A minibinder for an Oceanospirillales thioesterase domain

The target was a thioesterase domain-containing protein from Oceanospirillales.

Target sequence: MQERISSREWLERTRTSGDVDAILALVPYAQRIGVSAMIEPQGRLYRLAPQQDNIGNVLLPALHGGVVAAFMETAASLELMLVARAVRLPKVIDFSIDYLRTANLVPTLARCTVLREGRRMANVQVCAWQDDATKPIAMARLHLLLAEPPDVDSDAIASHA

Starting binder sequence: MPTVHIHRWYTDLDLLDLDIDEILERLAQSNPLGAGDIEGKTAAEVQRLIDEFYASLGDDIKYEATVTD

Predicted complex (target, then binder):
Amino acid sequence: MQERISSREWLERTRTSGDVDAILALVPYAQRIGVSAMIEPQGRLYRLAPQQDNIGNVLLPALHGGVVAAFMETAASLELMLVARAVRLPKVIDFSIDYLRTANLVPTLARCTVLREGRRMANVQVCAWQDDATKPIAMARLHLLLAEPPDVDSDAIASHA
Amino acid sequence: MPTVHIHRWYTDLDLLDLDIDEILERLAQSNPLGAGDIEGKTAAEVQRLIDEFYASLGDDIKYEATVTD
């Protein structure tokens, strides 16, 4: 990142250009487990590549439930970076997940719905599936803390920071 | 197959300042349970596995799990 450009300005440019790869670079762990994203007419489509390192049950094989959860949490965070007013990666306050079906070693897809975006908090739902979006492998709900902008006038907000 | 619902949260505000990569790594490496992990197991066995997993994470992550046959 260039020293002459604020994080907010950089992010606004990145959102406008739709440069998902630049946003993904903020979360190196997501790239290690094989997360990518595409912008489609319906919104963002998040994808977890079928990597051998993500297998939890070698006999099936099936993906680790923890990797599925990490994928869905990452998707919610990236969604807020791409479509919300977040100026940096949001912090997860809590995370709820229903594991519904076995995650096989095939691509996993997810879509996010921002259920509410307040000034400080967002509520995001994530639906993950593999071959049939009407039969999710997991459903998650998250509450995330939206970070305050770092360059706000401190005299104006000192009592609320 | 049993249905597993997990709700987790943090009990320490300092965790809200942790790097997202660090949090994801802890959760991904330490949380083996998903639908494929529980296939062929009873609800009691699944509950035990979840409890053992979260006990290994220490006190900074709290959880509630509901396992339904």
């Amino acid at each position: 990142m260039q020293e002459r450009i604020s994080s907010r300005e950089w992010l606004e440019r990145t959102r406008t250009s739709g440069d998902v790869d630049a946003i993904l670079a903020l979360v190196p762990y997501a790239q290690r487990i094989g997360v990518s994203a595409m912008i489609e007419p319906q919104g963002r489509l998040y994808r977890l590549a079928p990597q051998q390192d993500n297998i939890g049950n070698v006999l099936l094989p099936a993906l680790h439930g923890g990797v599925v959860a990490a994928f869905m949490e990452t998707a919610a965070s990236l969604e807020l970076m791409l479509v919300a007013r977040a100026v940096r990666l949001p912090k997860v306050i809590d995370f709820s997940i229903d594991y519904l079906r076995t995650a096989n070693l095939v691509p996993t897809l997810a879509r996010c719905t921002v259920l509410r975006e307040g000034r400080r908090m967002a509520n995001v739902q994530v639906c993950a599936w593999q071959d049939d979006a009407t039969k999710p492998i997991a459903m998650a709900r998250l509450h995330l803390l939206l970070a305050e902008p770092p360059d706000v006038d401190s005299d104006a907000i000192a009592s609320h920071a | 197959m049993p249905t597993v619902h997990i709700h987790r949260w943090y009990t320490d505000l300092d965790l809200l300042d942790l790097d997202i990569d660090e949090i994801l790594e802890r959760l991904a490496q330490s949380n083996p349970l998903g639908a494929g992990d529980i296939e062929g197991k009873t609800a009691a066995e699944v509950q035990r596995l979840i409890d053992e997993f979260y006990a290994s994470l220490g006190d900074d992550i709290k959880y509630e799990a509901t396992v339904t046959d």

Every structure and binding effect described here was computed, and none was measured.

The first step put isoleucine in place of Pro32, in a binder loop, and predicted affinity stayed about the same. The proline had made a backbone hydrogen bond with the target's Gly65, whereas isoleucine rested against the target's Tyr99. One contact may have offset the other, and the starting design remained the running best.

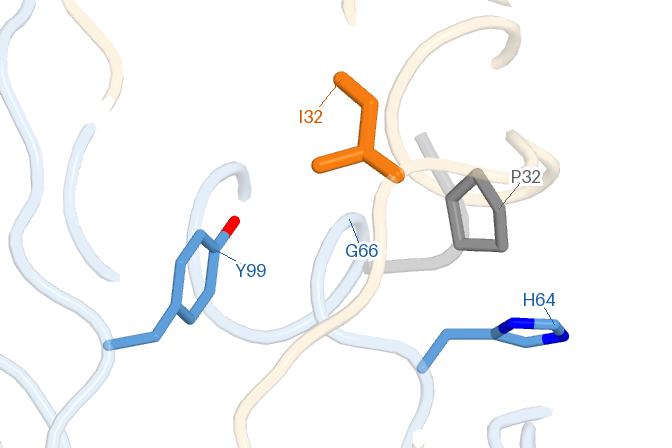
Isoleucine (orange) in place of Pro32 (gray), with the target's His64, Gly66 and Tyr99 in blue. Dashes in these pictures mark polar contacts in a single prediction; the discussion ignores those that don't recur across predictions.

Next came methionine in place of Ile6, on the binder's first strand, and lysine in place of Leu24, on its second helix. By the model, this variant was less likely to bind, and it was dropped. It could not be placed reliably on the target. Ile6 had paired its backbone with the target's Ile97, and Leu24 had nestled among the target's Tyr29, Ala70 and Glu73. Partly burying a charged lysine may have been costly, but either replacement could have been responsible.

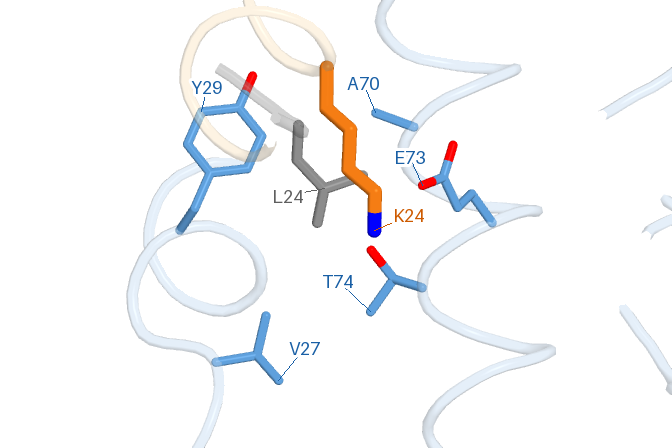
Lysine in place of Leu24, overlaid on the earlier design's pose, near the target's Tyr29, Ala70 and Glu73.

With phenylalanine in place of Leu33, in the binder's loop, predicted affinity was higher, and this became the running best. The leucine's backbone hydrogen bond to the target's Tyr99 disappeared, and the ring only grazed that residue and the target's Gly65. Elsewhere, the binder's Ile20 came to rest on the target's Leu89. That nonpolar contact may have helped, since the ring's own contacts hardly explained the gain.

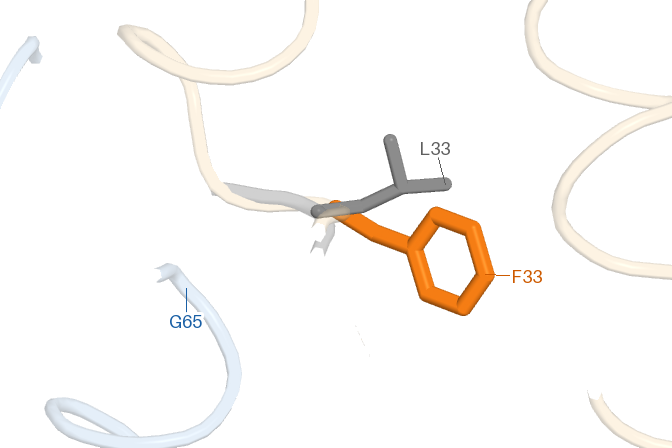
Phenylalanine in place of Leu33, beside the target's Gly65.

The fourth step put glutamate in place of both Leu16, on the binder's first helix, and Ala28, on its second. Predicted affinity was far lower, and neither was kept. The model found no dependable arrangement for the complex. Leu16 had leaned on the target's Lys91 and bonded to it through the backbone, while Ala28 had fitted against the target's Tyr29 and Val67. A carboxylate gives up water reluctantly, so one or both sites probably tolerated it poorly.

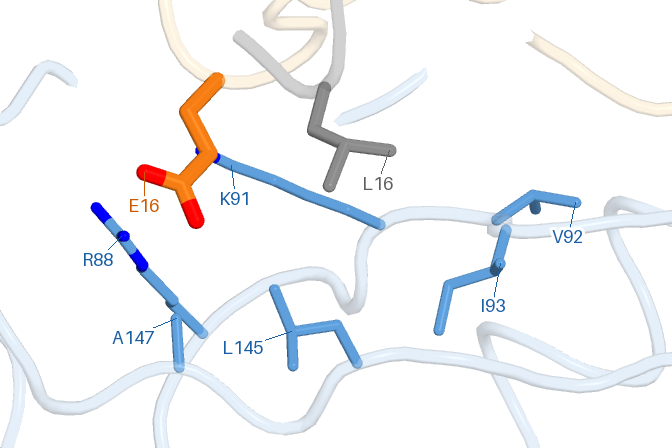
Glutamate in place of Leu16, overlaid on the earlier design's pose, near the target's Lys91, Val92 and Ile93.

Then came glutamine in place of Ile20, on the binder's second helix, with aspartate in place of Asn31, in its loop. The model rated this design more likely to bind, and both were carried forward. Aspartate kept the asparagine's contact with the target's Gly66 and added a hydrogen bond to the target's Tyr99, a natural partner for a carboxylate. Glutamine left the target's Leu89 and brushed its Pro90 and Val92, while the binder's Asp21 lost its contact with the target's Pro28 and its hydrogen bond to the target's Tyr29. The new bond was a plausible contributor, though neither replacement was tried alone.

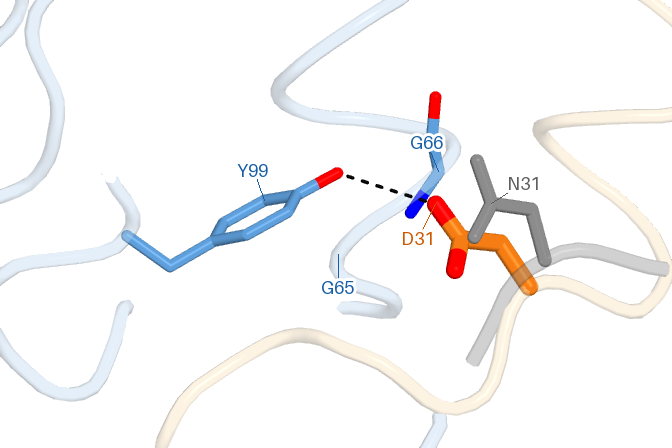
Aspartate in place of Asn31, with the target's Gly65, Gly66 and Tyr99.

The sixth step combined tyrosine in place of Leu24 with glutamine in place of Gly36, in the binder's loop. Predicted affinity was lower, so the running best stood. Tyrosine hydrogen-bonded to the target's Glu73 but lost the leucine's contact with its Ala70. Glutamine lay against the target's Asn57 without the backbone hydrogen bond that glycine had made there. The binder's Leu16 and Asp37 also lost hydrogen bonds, suggesting that added bulk at either site had disturbed the fit.

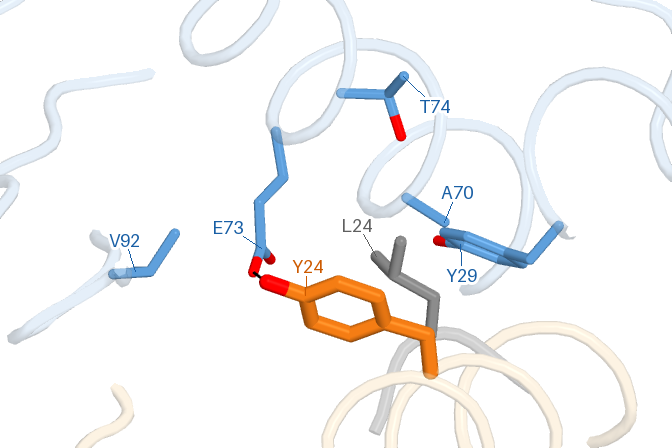
Tyrosine in place of Leu24, among the target's Tyr29, Ala70, Glu73, Thr74 and Val92.

Tyrosine in place of His7, on the binder's first strand, left predicted affinity essentially unchanged and was not retained. Like histidine, it hydrogen-bonded to the target's Asp94 and lay across that residue and the target's Ser96. One polar ring apparently stood in for the other, although the binder's Asp31 slipped off the target's Gly66.

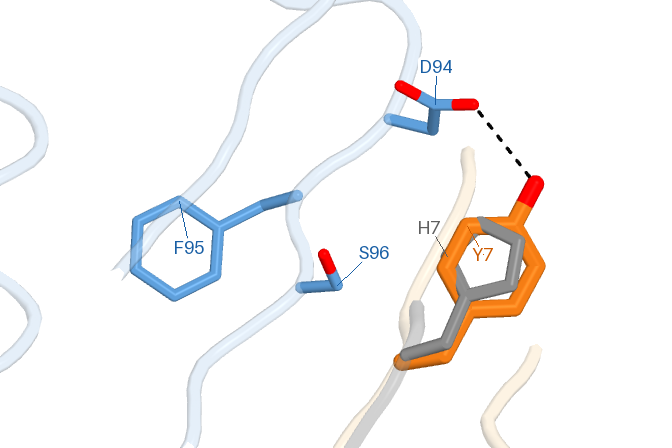
Tyrosine in place of His7, opposite the target's Asp94, Phe95 and Ser96.

The eighth step put serine in place of Glu39, in the binder's loop. By the model, binding was about as likely as before, and glutamate stayed. It had only skimmed the target's Asn57 and Leu60, and the shorter serine made no lasting contact. Some contacts shifted elsewhere, but this side chain seemed to contribute little.

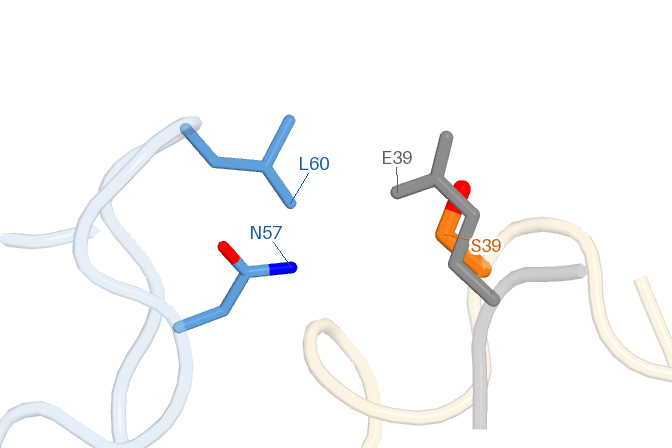
Serine in place of Glu39, near the target's Asn57 and Leu60.

Arginine in place of Ile6, together with valine in place of Ala28, made the binder far less likely to bind, by the model. Both were discarded, and no trustworthy structure of the complex emerged. Arginine brought a long, charged side chain to where the binder's strand had paired with the target's Ile97. Valine, which is branched and less suited to helices than alanine, may have crowded the target's Tyr29 and Val67. The two effects could not be separated.

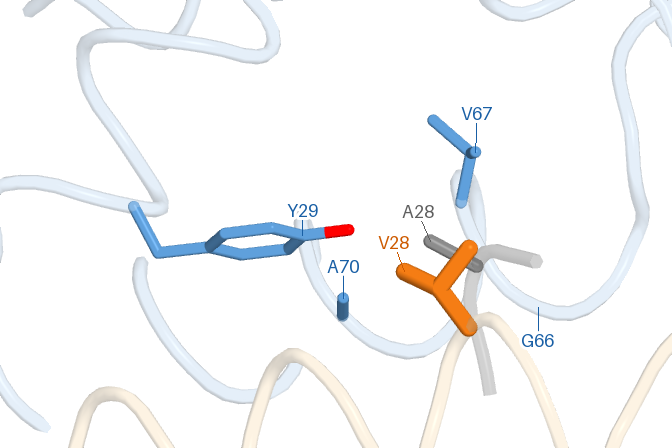
Valine in place of Ala28, with the target's Tyr29, Gly66, Val67 and Ala70.

In the tenth step, phenylalanine in place of Arg8, on the binder's first strand, lowered predicted affinity and was set aside. The ring preserved both the backbone pairing and the packing with the target's Phe95, but could not form arginine's salt bridge to the target's Glu73. Among other shifts, the binder's Tyr10 gained a hydrogen bond to Glu73, and its Glu25 lost a salt bridge with the target's Arg32. The new contacts apparently did not repay the lost charge pairing.

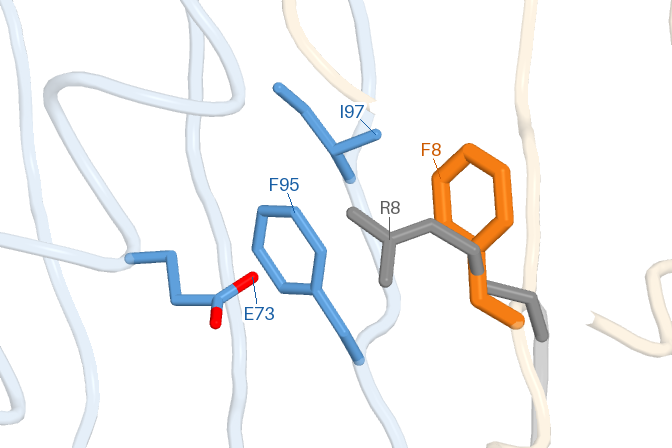
Phenylalanine in place of Arg8, with the target's Glu73, Phe95 and Ile97.

The following step gave the binder arginine in place of His7 and tyrosine in place of Phe33. Predicted affinity hardly moved, and the running best was unchanged. Arginine turned the hydrogen bond with the target's Asp94 into a salt bridge and still touched its Ser96. Tyrosine lay against the target's Tyr99, as phenylalanine by then did, and added a backbone hydrogen bond with its Gly65. These interactions may have gained little over bonding with water.

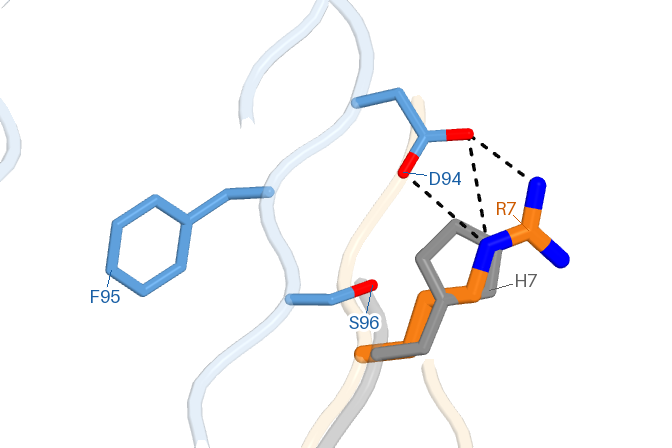
Arginine in place of His7, facing the target's Asp94, Phe95 and Ser96.

The twelfth step put glycine in place of Lys62, on the binder's second strand. Predicted affinity was higher, making this the running best. Neither residue had a persistent contact with the target. Elsewhere, the binder's Leu16 settled against the target's Ile93 and lost its backbone hydrogen bond to the target's Lys91. The effect was presumably indirect, and the contacts gave no clear reason for it.

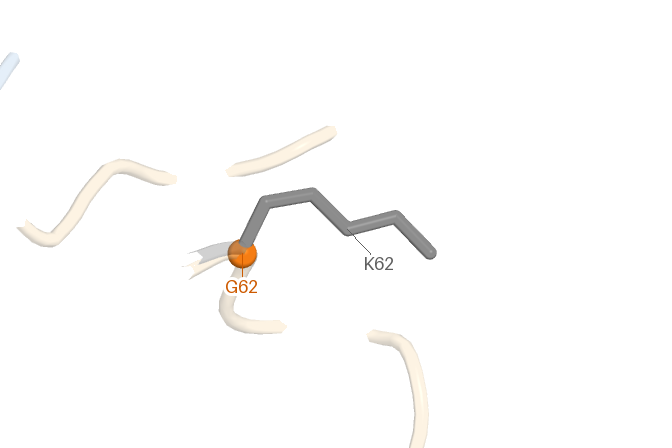
Glycine in place of Lys62, with no target residue near enough to draw.

With leucine in place of Val4, on the binder's first strand, the model judged binding less likely, and valine was retained. Both residues paired backbones with the target's Tyr99 and rested against it, so the contacts did not account for the difference. Valine branches close to the backbone and generally suits strands better, which may have mattered.

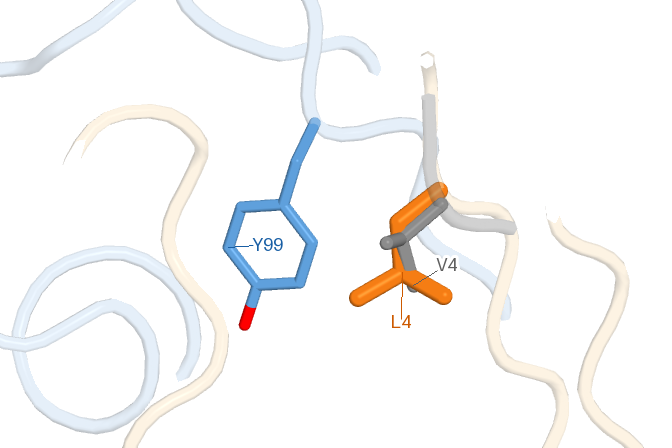
Leucine in place of Val4, beside the target's Tyr99.

The next step put alanine in place of both Leu15 and Gln29, on the binder's first and second helices. The result was more likely to bind, by the model, and became the running best. Before and after, binder position 15 had no stable target contact, and position 29 only just reached the target's His64. The binder's Leu16, however, recovered its backbone hydrogen bond to the target's Lys91. Alanine favors helices, so either replacement might have steadied the fold.

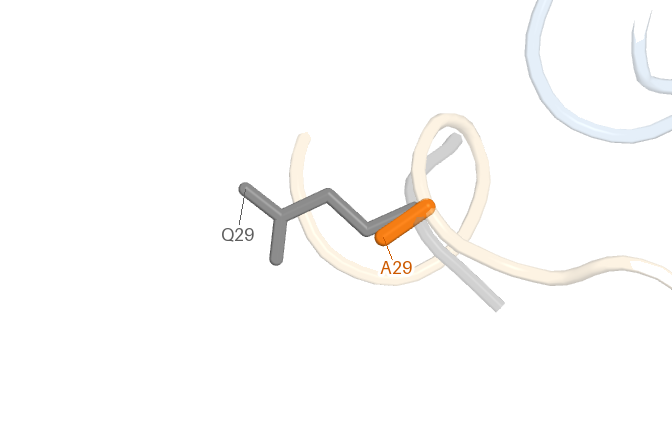
Alanine in place of the binder's Gln29, with no target residue close enough to show.

Tyrosine in place of the binder's Arg8 gave lower predicted affinity, and arginine stayed. Tyrosine maintained the contacts with the target's Phe95, but offered the target's Glu73 a hydrogen bond where there had been a salt bridge. The binder's Leu13 and Leu24 gained contacts, while its Leu16 lost the bond to the target's Lys91. Taken with the phenylalanine result, this suggested that a neutral ring could not substitute for the positive charge.

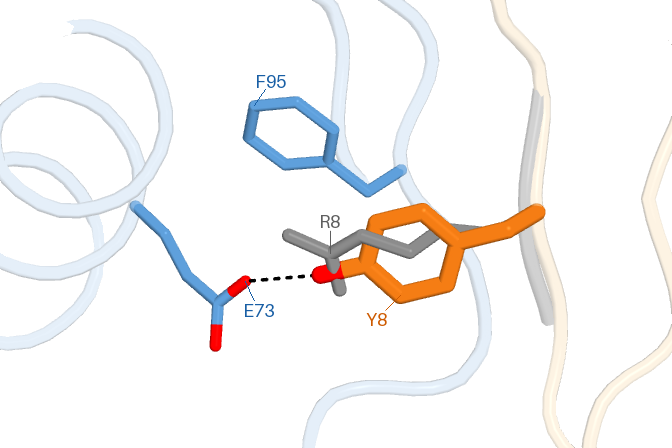
Tyrosine in place of Arg8, with the target's Glu73 and Phe95.

The sixteenth step put threonine in place of Ala35, in the binder's loop. By the model, this design was less likely to bind, and it was not kept. Alanine had tucked against the target's Arg101 and Thr102, and threonine traded that packing for a hydrogen bond to the backbone of the target's Leu63. The close fit of the small methyl group was probably worth more.

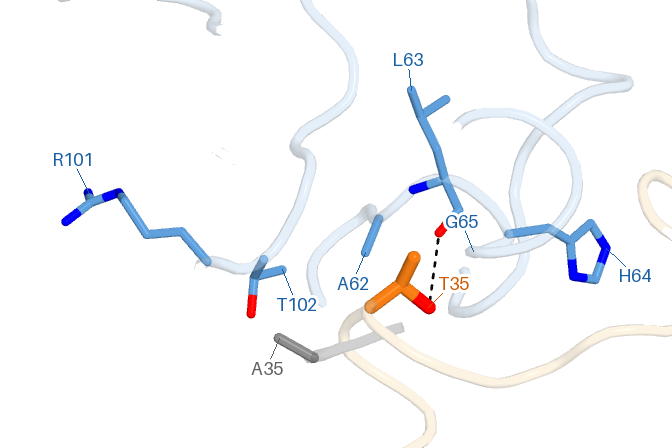
Threonine in place of Ala35, near the target's Leu63, Arg101 and Thr102.

The best design overall came from the fourteenth step. It carried alanine in place of Leu15 and Gln29, glutamine in place of Ile20, aspartate in place of Asn31, phenylalanine in place of Leu33 and glycine in place of Lys62. Its predicted affinity was far higher than that of the starting design, and its interface was modelled with confidence.

Final binder sequence: MPTVHIHRWYTDLDALDLDQDEILERLAASDPFGAGDIEGKTAAEVQRLIDEFYASLGDDIGYEATVTD

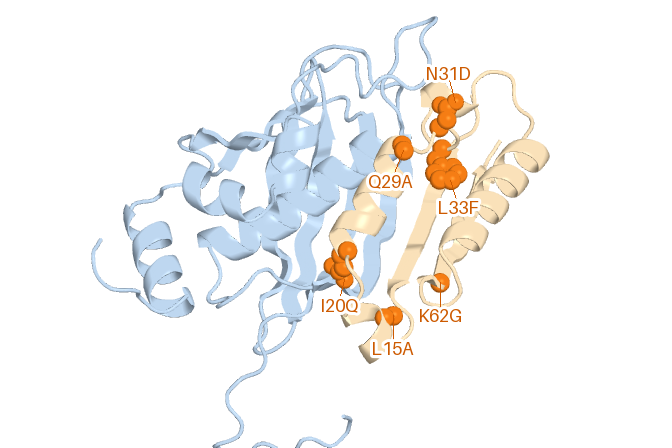
The whole final complex, with the target pale blue, the binder pale orange and the side chains that differ from the start as orange spheres.

So what did this target want from a binder? The predictions favored a strand, binder residues 4 to 10, paired along the target's backbone from Tyr99 to Ile93. On that strand they preferred valine to leucine at position 4, and arginine to neutral rings at position 8, facing the target's Glu73. Position 7 accepted histidine, tyrosine or arginine, each able to bond with the target's Asp94.

On the binder's helices, the favored design kept nonpolar Leu16 against the target's Ile93, Leu24 against its Tyr29 and Ala70, and small Ala28 against its Val67. The binder's polar Gln20 bonded to the backbone of the target's Val92, and its Glu25 paired with the target's Arg32. In the binder's loop, small Ala35 fitted against the target's Arg101 and Thr102, while Gly36 and Asp37 bonded to the target's Asn57 and Gly65, respectively. The binder's Asp31, Phe33, Gly62 and new alanines arrived with predicted gains but were not among the final design's main contacts.

The predictions argued against removing the charge at binder position 8 or enlarging position 35. Less certainly, because those replacements came in pairs, they discouraged replacing Ile6 or Gly36, placing charge at 16, 24 or 28, and adding bulk at 24 or 28. A new hydrogen bond alone was no guarantee of higher predicted affinity, especially when it displaced close packing or a salt bridge.